# Minibinder variants against a Latilactobacillus glucose-specific IIA component

The target was the glucose-specific IIA component of the phosphotransferase system (PTS) from Latilactobacillus, or possibly one domain of it.

Target sequence: MKLFSKRKQPVTLNLQAITNGEIMPLEAVADEVFSAKMMGDGYAIQPTDNSIYAPVAGTISSVFPTKHALGITTDDGLELLIHIGLDTVELAGQPFNVLVNEGDIVKVDQPLVDVDFAAITTAGKGTTSMVIITNMAAIKTLTPPNEQTVQHGDLVQTISM

Starting minibinder, 79 residues: QRNHGHKLFDIEAITEDEVTLRDVKTGEMVTVSVEKFMASMDSESRLKFEKLKSEGKLEGVIFNQTTGKLLTVEEAEAL

Backbone model:
């Protein structure tokens, strides 16, 4: 009988930019709970494009009733929240055209949501958006986000699980 | 008035990681992570929730899913 060594290879996942824009650390977000990382760590982005793309491949675990946020779970068990704008729950879904359903399997950089960011600004809300790891206990390391100009699909952070 | 309905939930139970919500109209229950629940709130309500949770004072708090706001029973009855 053969004894199997269960020394698993490290799992590395890349978080890609969800839209075109300016990457910033969560500490700079104008929402005290997000900026204190009470919901987890990740990155923020000031968008310059009207579309949100998947930062990882995975399964859509949730589409919020007001469409301002989505959840993604990867096959490796990473749990992500994509939160679009600040206080945009108050807009009753109006700026958001969600292109996916809960349970859908998505590829990295797949379109997820069309967003009317001009309408968000006109309503007096911030457009800063975030990708948050909501199960930080499942990961070993997360690289800090570099402040930079990106296009959707560009590498922002690397996760070791 | 059209579309006046608010979707209101009691906080039925809470653990370190999860919240159980009861729809006040239908009695249906759903359990979600604390993170997912906080993501459905506006920023003011997230701060209020964290304070109330840390103090053990979530009894009698109503969540308005339609607006993302935490309410007292009095506020919910005034809708």
């Amino acid at each position: 009988m053969k004894l199997f060594s269960k020394r698993k290879q490290p799992v590395t996942l890349n978080l890609q930019a969800i839209t075109n824009g300016e990457i910033m650390p969560l500490e700079a977000v104008a929402d005290e709970v997000f900026s204190a990382k009470m919901m987890g760590d990740g990155y923020a982005i000031q968008p310059t494009d009207n579309s949100i793309y998947a930062p990882v491949a995975g399964t859509i675990s949730s589409v919020f009733p007001t469409k301002h946020a989505l959840g993604i779970t990867t096959d490796d068990g990473l749990e992500l929240l994509i939160h679009i704008g600040l206080d945009t729950v108050e807009l009753a879904g109006q700026p958001f055209n969600v292109l996916v359903n809960e349970g859908d399997i998505v590829k990295v950089d797949q379109p997820l949501v069309d967003v009317d960011f001009a309408a968000i600004t006109t309503a007096g809300k911030g457009t800063t958006s975030m990708v948050i790891i909501t199960n930080m206990a499942a990961i070993k390391t997360l690289t800090p986000p570099n402040e930079q100009t990106v296009q959707h699909g560009d590498l922002v952070q690397t996760i070791s699980m | 008035q059209r579309n006046h309905g608010h979707k209101l939930f009691d906080i039925e139970a809470i653990t370190e990681d999860e919240v159980t919500l009861r729809d006040v109209k239908t009695g249906e229950m759903v359990t979600v992570s604390v993170e997912k629940f906080m993501a459905s709130m506006d920023s003011e309500s997230r701060l209020k929730f964290e304070k109330l949770k840390s103090e053990g004072k979530l009894e009698g708090v109503i969540f308005n899913q339609t607006t993302g706001k935490l309410l007292t029973v009095e506020e919910a009855e005034a809708l």

The site on the target combined hydrophobic residues, including Val33, Phe34, Met38, Met39, Phe64 and Val89, with His68, His83 and the acidic Asp31, Glu32, Asp87 and Glu90. The binder met it mainly through its first two helices and the loop between them.

All structures and binding outcomes here were predicted, with no experimental measurements behind them. Each trial made one substitution in the baseline, the best design up to that point.

## 1. p.Asp42Pro

With p.Asp42Pro, in the loop joining the binder's first two helices, the modelled interaction became far weaker. Aspartate had rested against target Glu90 despite their like charges, whereas the proline variant could not be placed reliably. Proline may have restricted the loop or lacked the reach to keep that contact.

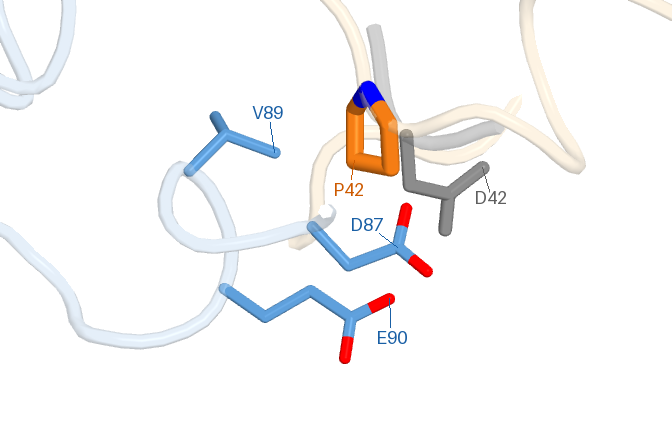
Substitution p.Asp42Pro overlaid on the baseline pose, with the old side chain gray, the new one orange, and target Asp87, Val89 and Glu90 blue. These views use one predicted model apiece and draw its polar contacts as dashes; only those that persist from model to model count as bonds in the text.

## 2. p.Ser43Pro

Substitution p.Ser43Pro, in the binder's second helix, greatly weakened the modelled interaction. Serine had hydrogen-bonded to target Asp87 through both backbone and side chain. Proline has neither an amide hydrogen nor a hydroxyl, which plausibly explains why no dependable binding arrangement emerged.

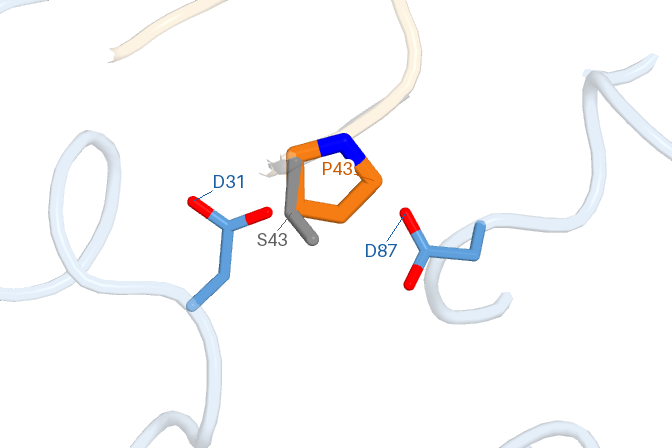
Substitution p.Ser43Pro overlaid on the baseline pose, beside target Asp31 and Asp87.

## 3. p.Arg46Tyr

Further along that helix, p.Arg46Tyr made the modelled interaction much weaker. Arginine had formed a salt bridge with target Asp31 while lying against Val33 and Phe34. Tyrosine offered bulk without the positive charge, and the variant's position on the target was uncertain.

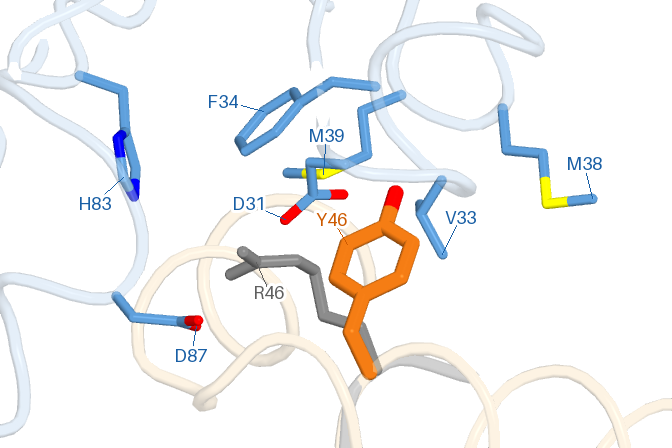
Substitution p.Arg46Tyr overlaid on the baseline pose, among target residues including Asp31, Val33 and Phe34.

## 4. p.Ser40Met

In the binder's first helix, p.Ser40Met left the modelled interaction about the same. Serine and methionine both touched target Phe64, so the longer, more hydrophobic side chain found no new partner. The starting design remained the baseline.

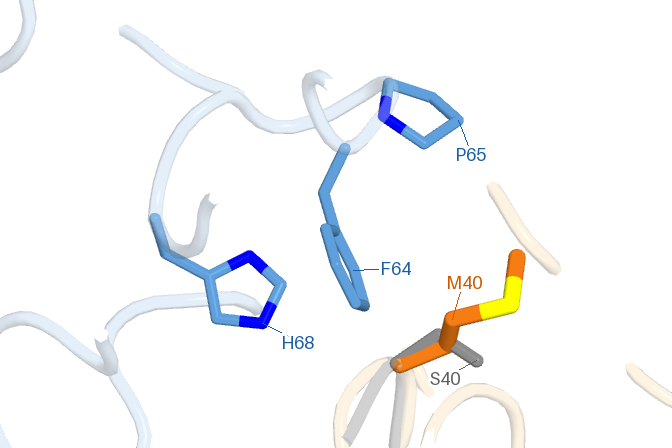
Substitution p.Ser40Met with target Phe64, Pro65 and His68.

## 5. p.Arg46His

After p.Arg46His in the second helix, the modelled interaction was far weaker. No trustworthy complex was predicted. Histidine is shorter than arginine and mostly uncharged at neutral pH, so it probably could not replace the salt bridge to target Asp31.

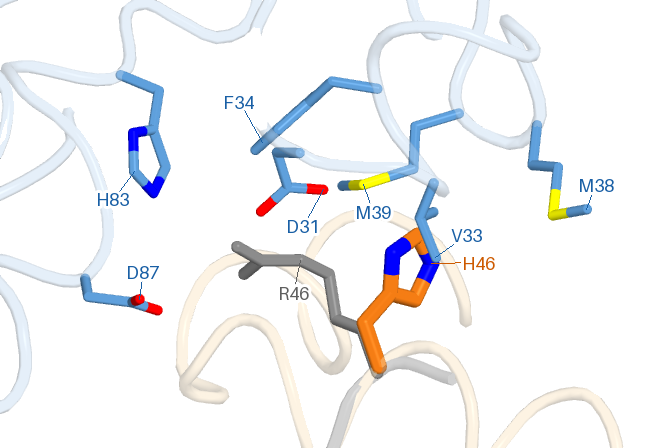
Substitution p.Arg46His overlaid on the baseline pose, near target residues including Asp31, Val33 and Phe34.

## 6. p.Arg46Ala

Trimming the same side chain with p.Arg46Ala sharply weakened the modelled interaction. The binder's placement was again unresolved. A methyl group supplies neither a charge for target Asp31 nor much surface for Val33 and Phe34. Together, the tyrosine, histidine and alanine results suggested a need for arginine's combination of length and charge.

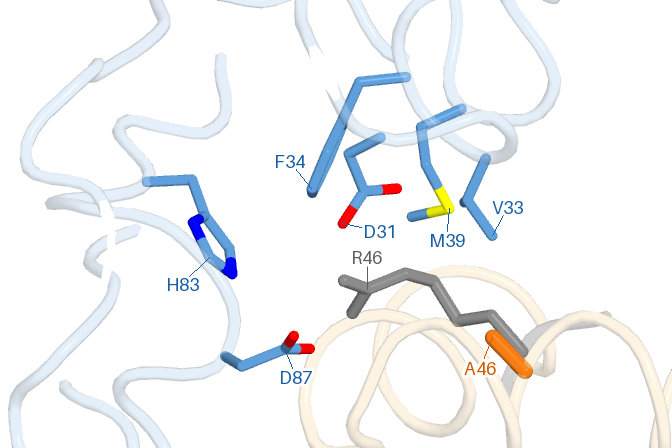
Substitution p.Arg46Ala with target residues including Asp31, Val33 and Phe34.

## 7. p.Asp42Ala

Back in the binder's loop, p.Asp42Ala gave a much weaker modelled interaction. Alanine removed the negative charge beside target Glu90, yet the variant had no reliable fit. Relieving repulsion was apparently insufficient when most of the contacting side chain went with it.

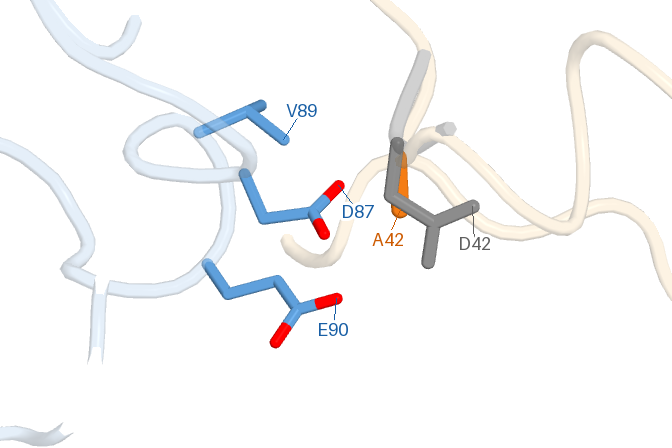
Substitution p.Asp42Ala beside target Asp87, Val89 and Glu90.

## 8. p.Asp42Leu

At the same loop position, p.Asp42Leu strengthened the modelled interaction and entered the baseline. Where aspartate had met only target Glu90, leucine nestled against Asp87, Val89 and Glu90. The gain came although binder Lys69 lost its salt bridge to target Glu90. Unlike alanine or proline, leucine probably removed the charge conflict while still filling the space.

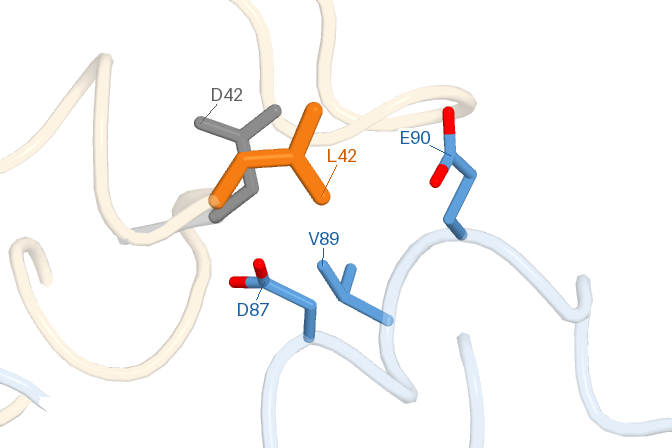
Substitution p.Asp42Leu beside target Asp87, Val89 and Glu90.

## 9. p.Ser40Met

Repeated in the binder carrying Leu42, p.Ser40Met made the modelled interaction weaker, and serine stayed. Both residues lay against target Phe64, so the contacts did not explain why a previously neutral substitution now carried a cost.

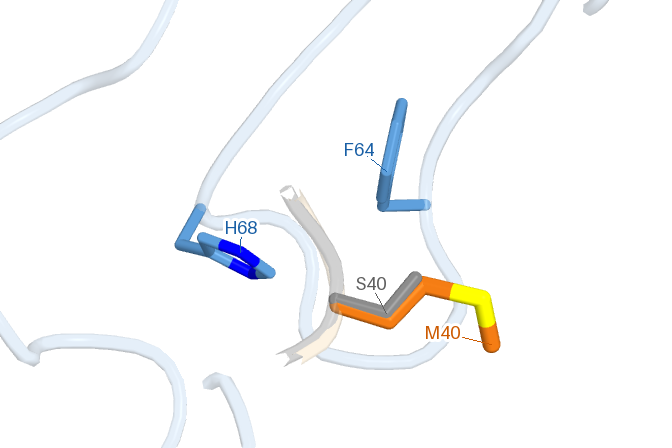
Substitution p.Ser40Met with target Phe64 and His68.

## 10. p.Glu35Ile

With p.Glu35Ile in the first helix, the modelled interaction grew stronger, and the substitution was carried forward. Glutamate and isoleucine both contacted target Met39 and Thr134. Since the partners were unchanged, the likely benefit was chemical: a branched hydrocarbon suits methionine and threonine's methyl group better than a carboxylate, which is costly to shield from water.

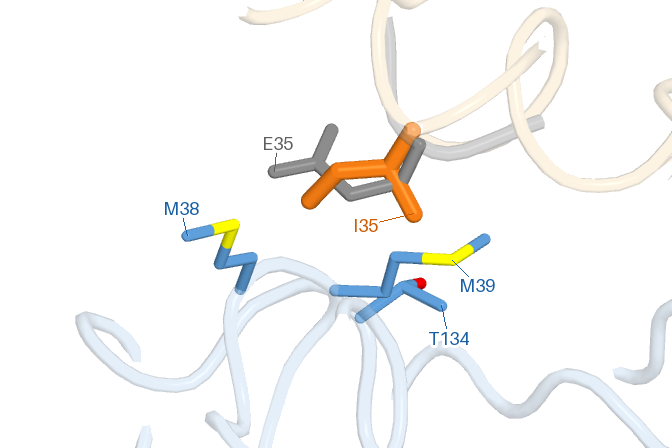
Substitution p.Glu35Ile with target Met38, Met39 and Thr134.

## 11. p.Ser43Asn

Substitution p.Ser43Asn, in the second helix, weakened the modelled interaction and was dropped. Asparagine kept the backbone hydrogen bond to target Asp87 and touched Asp31, but lost serine's side-chain bond to Asp87. A new hydrogen bond from binder Arg46 to target His83 evidently did not compensate. The small hydroxyl seemed better placed to reach that carboxylate than the longer amide.

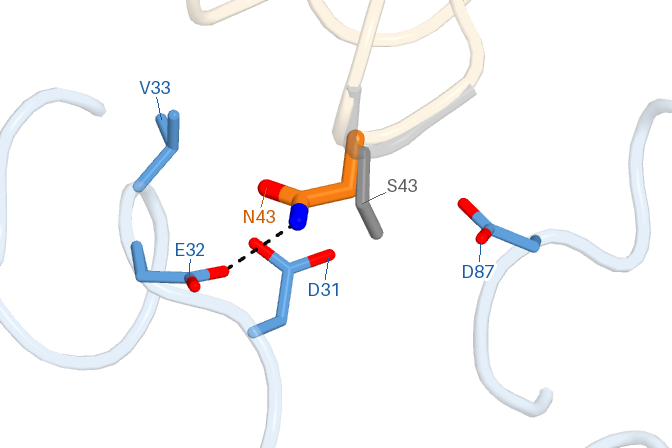
Substitution p.Ser43Asn with target Asp31, Glu32, Val33 and Asp87.

## 12. p.Leu42Asn

The loop substitution p.Leu42Asn produced a stronger modelled interaction and joined Ile35 in the baseline. Asparagine gave up leucine's contacts with target Asp87 and Val89, but stayed against Glu90 and hydrogen-bonded to it. Close to aspartate in size, yet neutral and able to donate a hydrogen bond, it appeared to turn the original repulsion into an attraction.

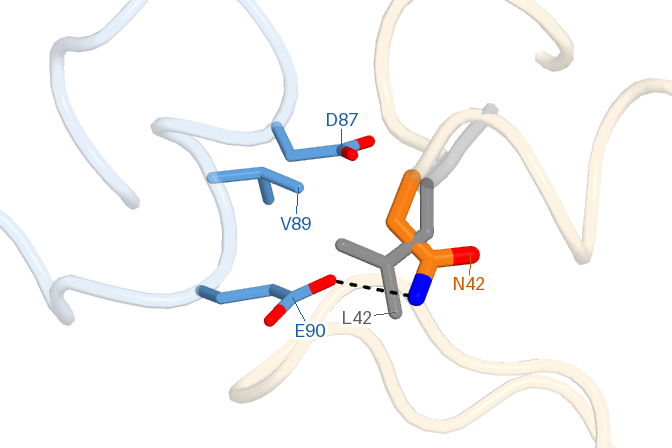
Substitution p.Leu42Asn beside target Asp87, Val89 and Glu90.

## 13. p.Ser40Trp

When p.Ser40Trp put a large aromatic group on the first helix, the modelled interaction weakened, so serine was retained. Tryptophan, like serine, contacted only target Phe64. Its bulk may have been awkward to accommodate, though the contacts showed no clear cause.

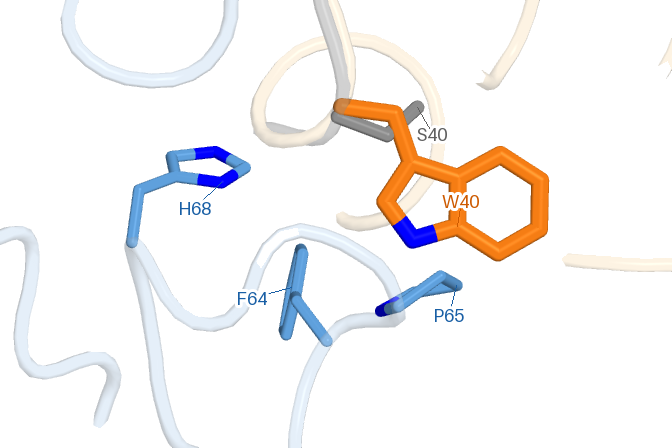
Substitution p.Ser40Trp with target Phe64, Pro65 and His68.

## 14. p.Thr67Val

In a later binder loop, p.Thr67Val made little difference to the modelled interaction and was not kept. Both side chains only grazed target Val89 and Glu90, although binder Lys69 gained a contact with Glu90. Exchanging a hydroxyl for a methyl probably mattered little at the edge of the interface.

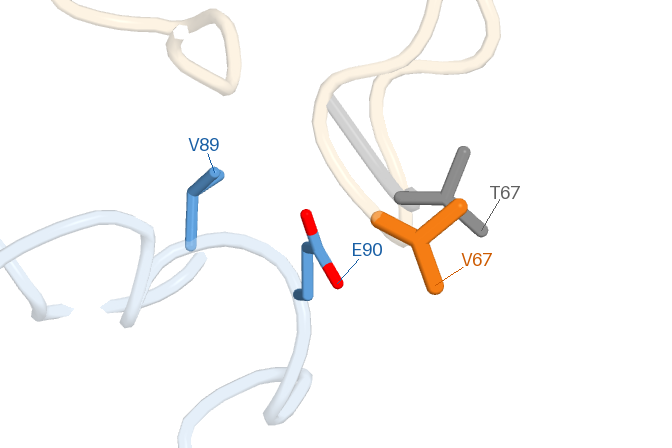
Substitution p.Thr67Val near target Val89 and Glu90.

## 15. p.Leu47Gln

Following p.Leu47Gln in the second helix, the modelled interaction held roughly steady, and the baseline kept leucine. Leucine had leaned on target Glu32 and Val33, which glutamine scarcely reached. Meanwhile, binder Ser43 traded its side-chain hydrogen bond with target Asp87 for one with Asp31. Either the changes offset each other or leucine's contacts had contributed little.

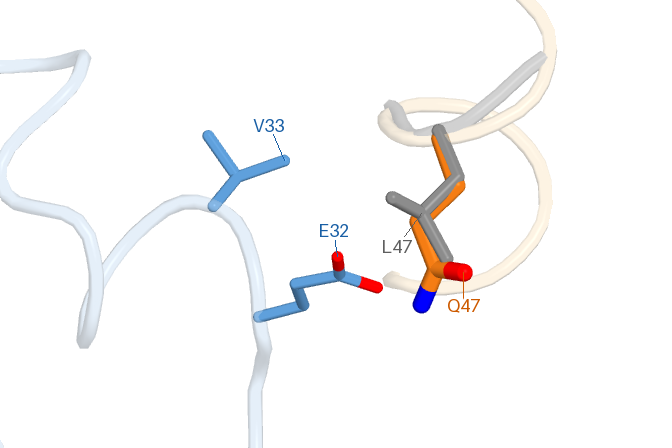
Substitution p.Leu47Gln with target Glu32 and Val33.

## 16. p.Ser40Met

In the binder carrying Ile35 and Asn42, p.Ser40Met left the modelled interaction essentially unchanged and was not adopted. Methionine once more simply took over serine's contact with target Phe64, with no apparent reward for its extra hydrophobic surface.

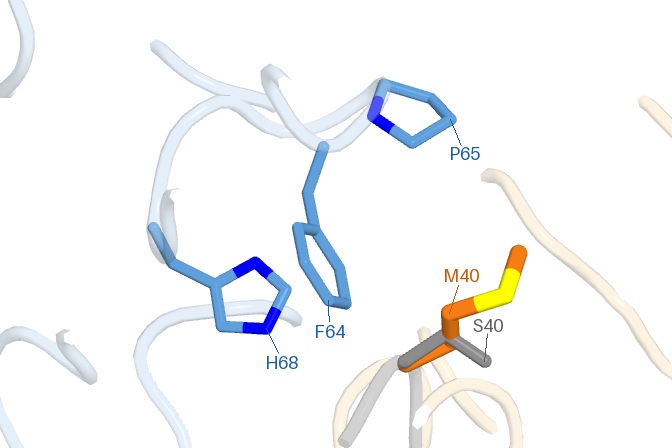
Substitution p.Ser40Met with target Phe64, Pro65 and His68.

## 17. p.Thr67Tyr

The loop substitution p.Thr67Tyr gave a modelled interaction comparable to the baseline's, and threonine stayed. Threonine had merely brushed target Val89 and Glu90, whereas tyrosine settled against Glu90 and Ala92, and binder Lys69 also met Glu90. These added contacts may have been too exposed to contribute much.

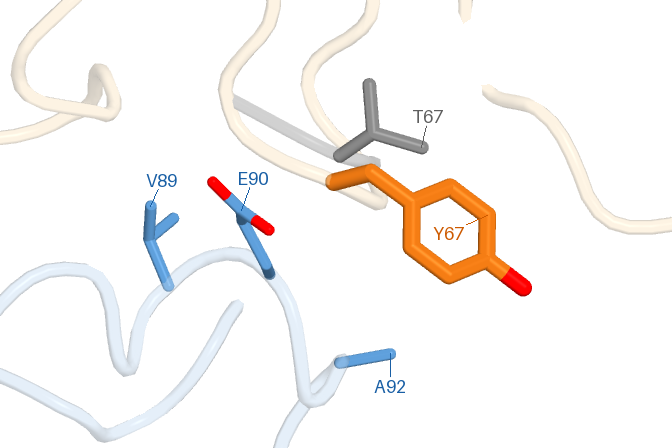
Substitution p.Thr67Tyr near target Val89, Glu90 and Ala92.

## Overall design and target preferences

The best design carried p.Glu35Ile and p.Asp42Asn relative to the start. Its modelled interaction was far stronger, and its interface was predicted with confidence.

Final sequence: QRNHGHKLFDIEAITEDEVTLRDVKTGEMVTVSVIKFMASMNSESRLKFEKLKSEGKLEGVIFNQTTGKLLTVEEAEAL

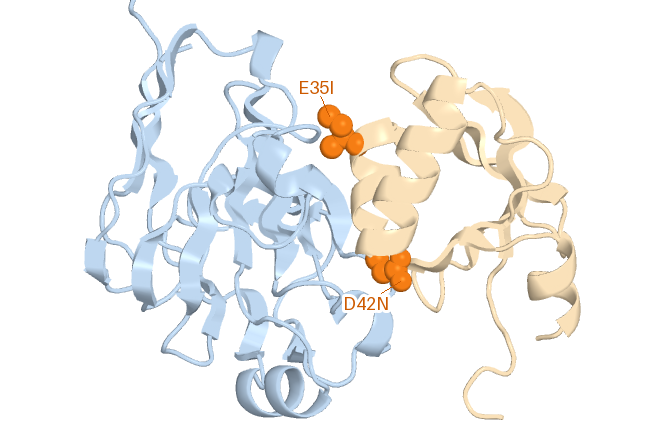
The whole final complex, with the target pale blue, the binder pale orange, and side chains differing from the start as orange spheres.

The predictions favored a binder that answered the target's acidic residues with well-fitted partners. Binder Arg46 supplied a long, positive side chain for target Asp31, Ser43 a backbone amide and small hydroxyl for Asp87, and Asn42 a neutral hydrogen-bond donor for Glu90. Against target Met39 and Thr134, hydrophobic Ile35 was preferred to glutamate. Binder Lys36, Met38, Ala39, Glu50 and Gln65 also lined the interface but were never varied.

The predictions disfavored replacing binder Arg46 with the uncharged residues tried, placing proline or asparagine at position 43, and using proline, alanine or a negative charge at position 42. Extra bulk at position 40 was neutral at best, while the substitutions at positions 47 and 67 were tolerated without a predicted gain.